# Substitutions in a nanobody against glutathione peroxidase

The target is a glutathione peroxidase from Basidiomycota: MTSEEIKKKVEDAINDHAIVAFTKSHCPYCKATKKTFEELNKEIHVVELDQCEDGAEIQAYLKTKTGQGTVPNIFIHQNHIGGNSDLQKLKEEGELLKMFH

The starting nanobody, numbered sequentially along its chain: QVQLQESGGGLVQAGGSLRLSCAASGTIPSIKASGWYRQAPGKERELVAGITSSGSTKYADSVKGRFTISRDNAKNTVYLQMNSLKPEDTAVYYCAVDLLFDIVDEESYDYWGQGTQVTVSS

Computed backbone of the complex, before any changes:
Amino acid sequence: MTSEEIKKKVEDAINDHAIVAFTKSHCPYCKATKKTFEELNKEIHVVELDQCEDGAEIQAYLKTKTGQGTVPNIFIHQNHIGGNSDLQKLKEEGELLKMFH
Amino acid sequence: QVQLQESGGGLVQAGGSLRLSCAASGTIPSIKASGWYRQAPGKERELVAGITSSGSTKYADSVKGRFTISRDNAKNTVYLQMNSLKPEDTAVYYCAVDLLFDIVDEESYDYWGQGTQVTVSS
Repeated sequence: MTSEEIKKKVEDAINDHAIVAFTKSHCPYCKATKKTFEELNKEIHVVELDQCEDGAEIQAYLKTKTGQGTVPNIFIHQNHIGGNSDLQKLKEEGELLKMFH
Repeated sequence: QVQLQESGGGLVQAGGSLRLSCAASGTIPSIKASGWYRQAPGKERELVAGITSSGSTKYADSVKGRFTISRDNAKNTVYLQMNSLKPEDTAVYYCAVDLLFDIVDEESYDYWGQGTQVTVSS
């Protein structure tokens, strides 16, 4: 895919869903992120970068967009949350549920 | 599926040396990035050393100058040479690998090993 097609794919995923996570299918911290939203009864849109042929290009675009080149890479209402540790910190501080509004 | 086999741990006197190995097996093309992490009782797991496919390395301050990470791509194996060992180095040592991203980052790894005990006696 071209760089403009990659940008559109990523931005559409972020814009079209309340919660999106860019992940890898075997990554334990990605699994922890999915479990956190499942336990809160929140639907997430998951883009598995190891399950698509352009996963490396998507990762590179996300690093340019957010400064984060790692997974899980989490967005809530188009706001960049960060990784699993950032998500868990928001949950522990009581701030995570507020972000769903 | 990838399996990681750590070896080389054990009991050593302070000032001694150990070499840890992490052999990756299974249906994989090659390792992109990898790292060694350690966890002592009652402490959080911490990065010890990481290495990318280009050979870039990263070390915890507490081990700089004493530990060396290296890799053998033909064997899909990552090594940690630990010299001038101290009692504070006592921990379970874990290896981890990333098959897609060339980044040393604890959260992104695809696979983690079971761990090998290193005990440094005074």

All structures and binding outcomes here are computational predictions, and none comes from an experiment.

1. S108L+Y111D scores far below the starting design, which remains the reference. In the binder's CDR3 loop, Ser108 hydrogen-bonds to the backbone of target Val71, while Tyr111 rests against and hydrogen-bonds to target His26. No reliable pose emerges for the variant, possibly because both hydroxyls are gone.

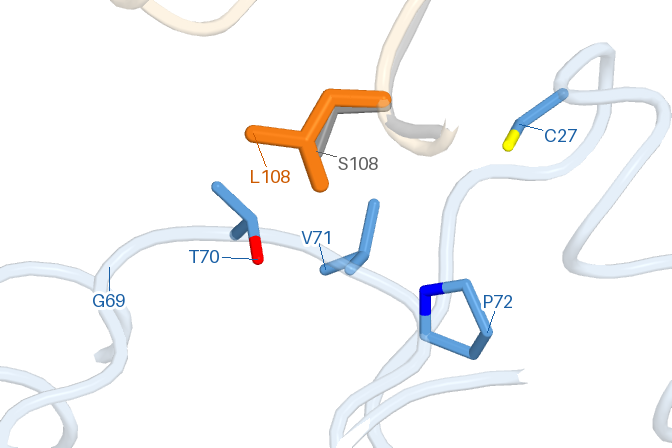
S108L laid onto the reference pose, with the old side chain gray, the new one orange, and target residues including Cys27 and Val71 blue. The close-ups each come from a single predicted structure, whose polar contacts are dashed; the text goes by what most predictions agree on, which may be fewer bonds.

2. S108L+Y111H is expected to reduce affinity sharply. Histidine keeps a ring at binder position 111, but leucine still cannot replace serine's side-chain hydrogen bond, and the binding geometry is uncertain.

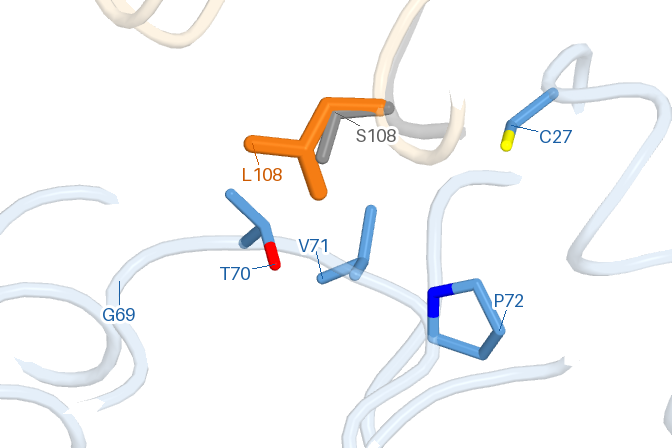
S108L on the reference pose, near target Cys27, Thr70 and Val71.

3. For Y109A+D110Y, the predicted effect is strongly negative. Binder Tyr109 only grazes target Cys27 and Pro28, whereas binder Asp110 forms a salt bridge with target Lys24. Losing that charge pair is a plausible cause, though there is no dependable pose to inspect.

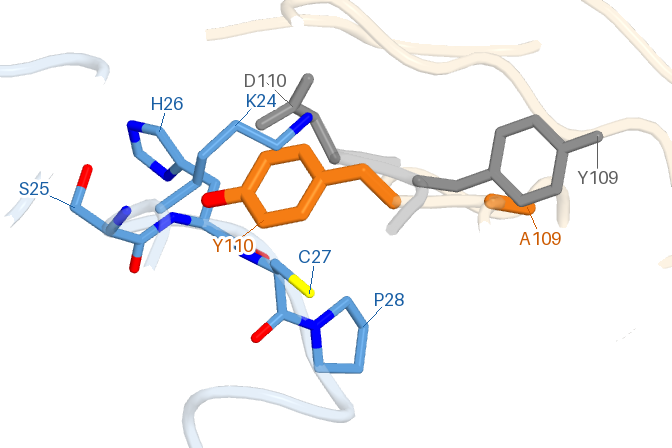
Y109A+D110Y on the reference pose, beside target Lys24 through Pro28.

4. D105E+S108F is predicted to be highly damaging, with no convincing placement of the binder. Its Asp105 lies against target Thr70, and glutamate preserves the charge. Phenylalanine is the more drastic change, and may not fit where serine approaches the target backbone.

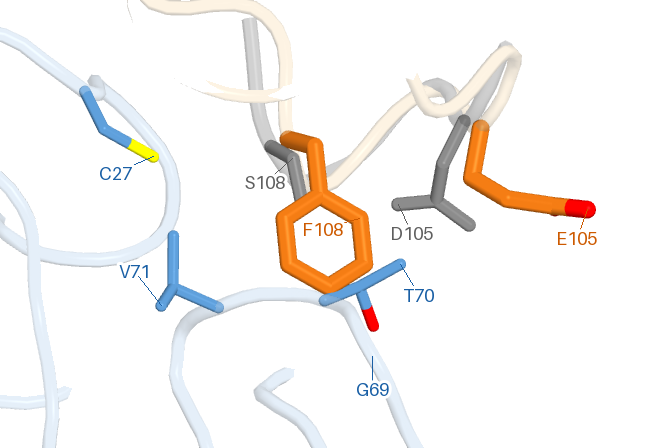
D105E+S108F on the reference pose, with target Cys27, Thr70 and Val71.

5. D105K+Y111F scores far below the reference. Lysine reverses the charge beside target Thr70, and phenylalanine lacks the hydroxyl that can bond to target His26. Either could matter, and the modelled complex is too uncertain to say which.

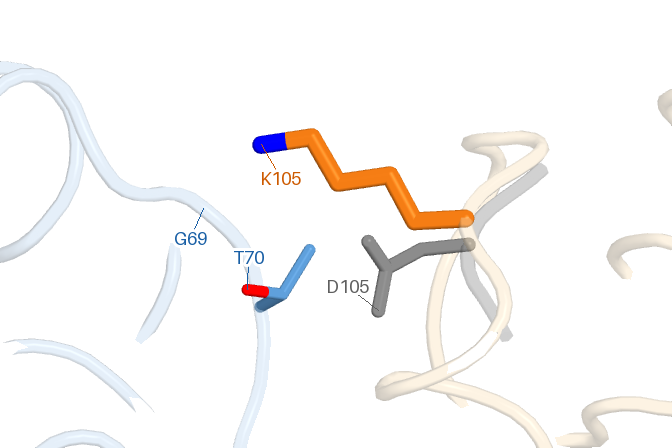
D105K on the reference pose, next to target Gly69 and Thr70.

6. A large drop in affinity is expected for L100W+D110R, whose pose is unresolved. Binder Leu100 nestles against target Lys24, Leu49 and Asp50, where tryptophan may be too bulky. Arginine also swaps a negative partner of that lysine for a potentially repulsive charge.

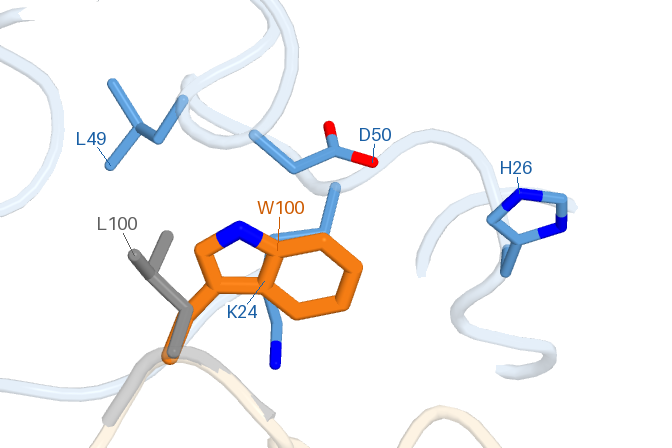
L100W on the reference pose, among target Lys24, His26, Leu49 and Asp50.

7. E106Q+Y109P has a strongly negative predicted effect. Binder Glu106 leans on and hydrogen-bonds to target Tyr29, which glutamine could in principle also do. Proline restricts the backbone and might distort CDR3, but no trustworthy pose confirms this.

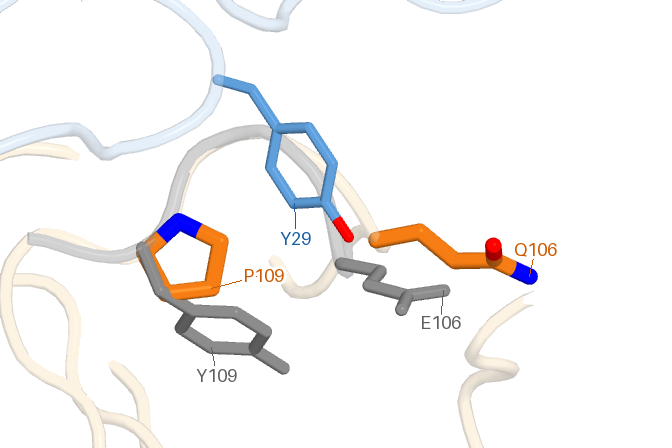
E106Q+Y109P, shown with target Tyr29.

8. L100D+S108D is predicted to be very damaging and gives no clear binding mode. One aspartate replaces hydrophobic packing with a negative charge near target Asp50. The other probably cannot donate a hydrogen bond to the backbone of target Val71, as serine can.

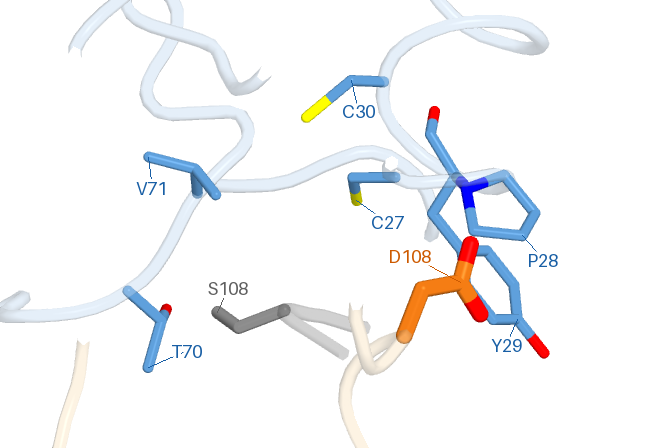
S108D on the reference pose, near target Cys27, Tyr29 and Val71.

9. F101Y+E107G scores far below the reference, without a credible pose. Binder Phe101 sits among target Lys24, Leu49, Gln59 and Val71, where an added hydroxyl may be awkward to bury. Binder Glu107 touches target Tyr29 and hydrogen-bonds to target Asn84 and Ser85, including their backbones. Glycine has no side chain to do that work.

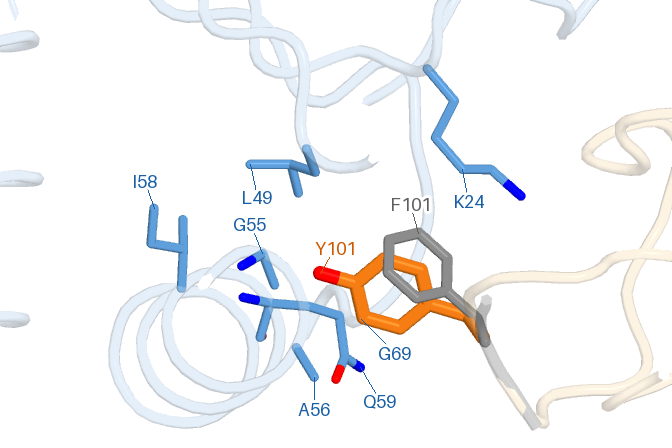
F101Y on the reference pose, with target Lys24, Leu49 and Gln59.

10. E106S+Y109S is expected to enhance affinity and becomes the reference. Binder Ser106 gives up the hydrogen bond to target Tyr29 and only brushes it, while position 109 stays in marginal contact with target Cys27 and Pro28. Binder Asp110 is no longer close to the like-charged target Asp50, which may help, but contacts at the substituted positions do not explain the gain.

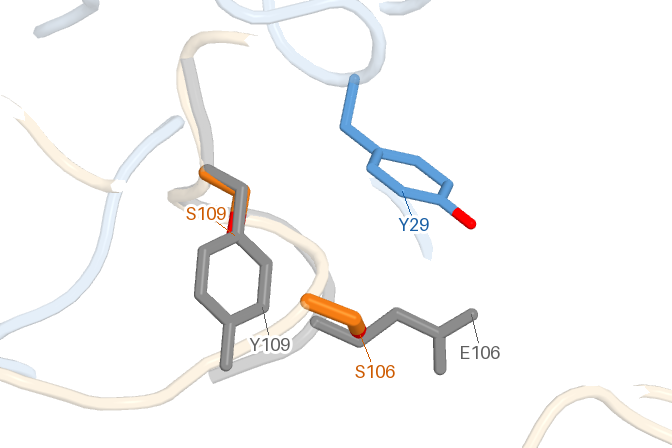
E106S+Y109S, shown with target Tyr29.

11. E107K+Y111F scores far below the new reference, and its placement is uncertain. Glutamate can accept hydrogen bonds from backbone amides such as those of target Asn84 and Ser85, whereas lysine's charged tip cannot. The hydroxyl facing target His26 is lost as well.

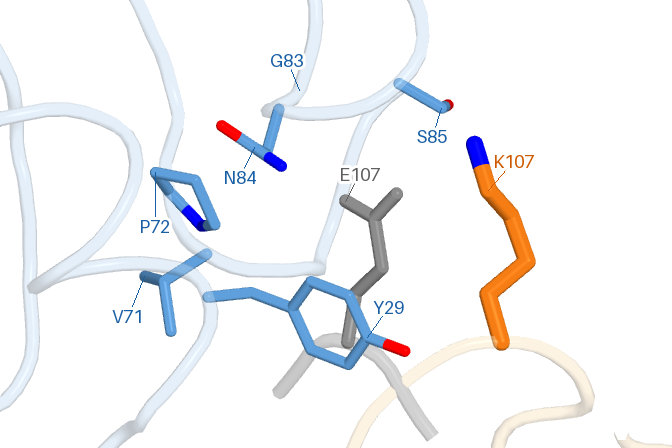
E107K on the reference pose, beside target Tyr29, Asn84 and Ser85.

12. The predicted effect of S108G+Y111F is strongly negative, with no settled pose. Neither substitution adds bulk, so crowding is an unlikely cause. Lost hydrogen bonds to target Val71 and His26, or a floppier loop, are more plausible.

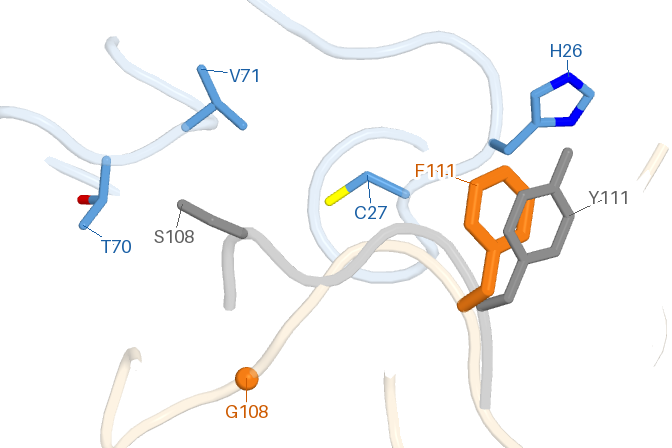
S108G+Y111F on the reference pose, with target His26, Cys27, Thr70 and Val71.

13. D110S+Y111F is expected to reduce affinity greatly. The binder adopts a different pose, in which its Ser110 makes a backbone hydrogen bond to target Lys24 in place of the salt bridge. Binder Phe111 leaves target His26 for Lys24, Asp50 and Ala56, suggesting that the original pair helps orient the loop.

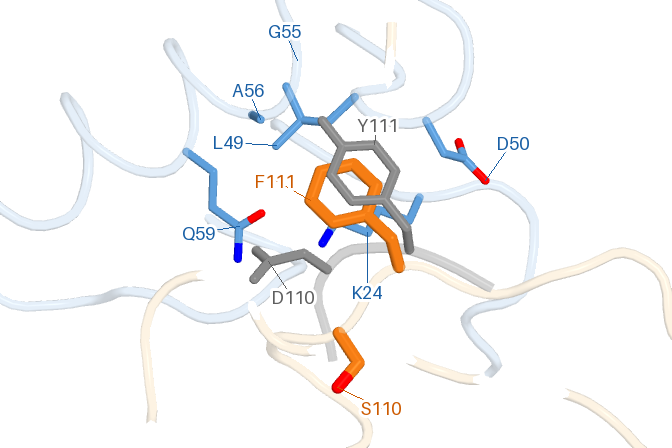
D110S+Y111F with the old binder laid onto the new pose, near target Lys24, Asp50 and Ala56.

14. S30R+S106E is predicted to be advantageous and is carried forward as the reference. Restoring binder Glu106 recovers the packing and hydrogen bond with target Tyr29, while binder position 30, in CDR1, has no lasting target contact before or after. The recovered bond may contribute, but the two substitutions cannot be credited separately.

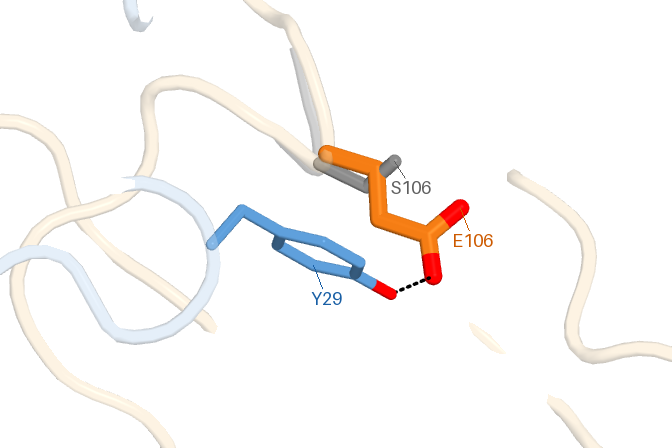
S106E beside target Tyr29.

15. S108V+D110Y scores far below this reference, where binder Ser108 bonds to the backbone of target Val71 through both its hydroxyl and its own backbone. Branched, nonpolar valine may disturb that close fit, and tyrosine cannot keep the salt bridge to target Lys24. The new contacts cannot be assigned reliably.

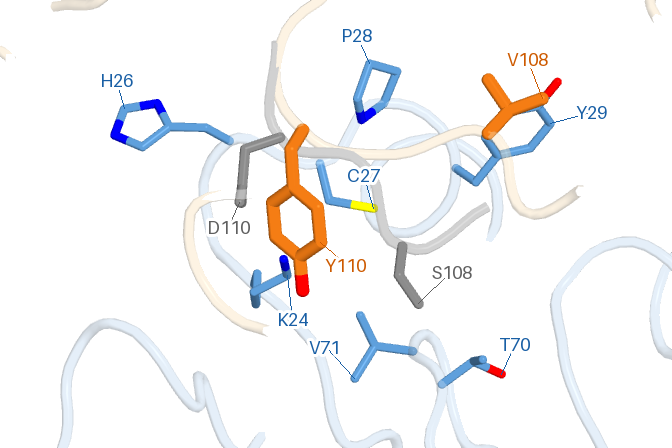
S108V+D110Y on the reference pose, with target Lys24, His26 and Val71.

16. D98Y+S108D is predicted to be severely damaging and yields no well-defined complex. Binder Asp98 also forms a salt bridge with target Lys24, so the variant probably sacrifices both that pairing and serine's fit against target Val71.

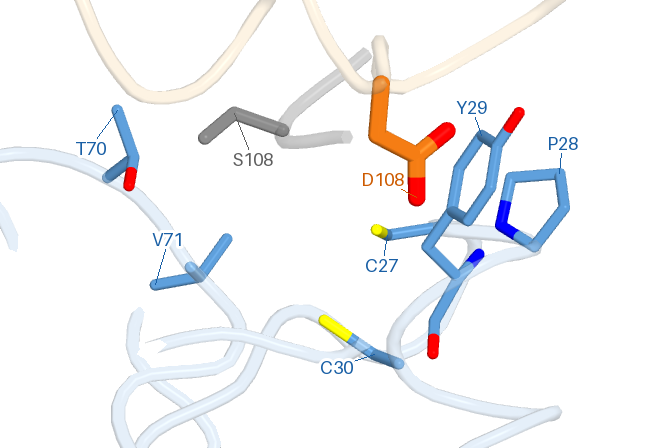
S108D on the reference pose, among target Cys27, Tyr29, Thr70 and Val71.

The best design is variant 14, which scores far above the start and has a confidently predicted interface. With position 106 back to glutamate, its net change is S30R+Y109S: QVQLQESGGGLVQAGGSLRLSCAASGTIPRIKASGWYRQAPGKERELVAGITSSGSTKYADSVKGRFTISRDNAKNTVYLQMNSLKPEDTAVYYCAVDLLFDIVDEESSDYWGQGTQVTVSS

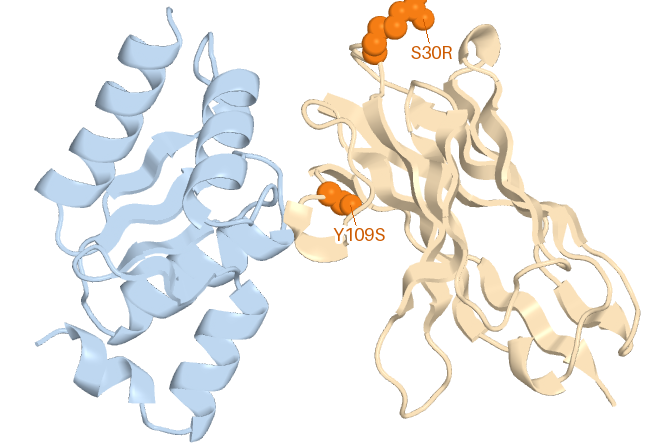
The final complex, with the target pale blue, the binder pale orange and the side chains of S30R+Y109S as orange spheres.

The predictions favor a binder that keeps its polar CDR3 contacts: acidic Asp98 and Asp110 for target Lys24, Glu107 for target Asn84 and Ser85, the small hydroxyl-bearing Ser108 for the backbone of target Val71, and Tyr111 for target His26. The binder's Leu100 and Phe101 add hydrophobic packing around target Lys24 and Leu49, and its Ile103 and Asp105 cover target Thr70. Binder Glu106 and framework Arg45 hydrogen-bond to target Tyr29, while framework Trp112 rests on target Pro28.

The changes to avoid are those that disturb this core. Every variant altering binder position 107, 108, 110 or 111 scores far lower, although paired substitutions leave individual blame uncertain. The predicted gains come from variants that combine a change at position 106, where both serine and glutamate appear workable, with one at a peripheral site: serine at 109 or arginine at 30.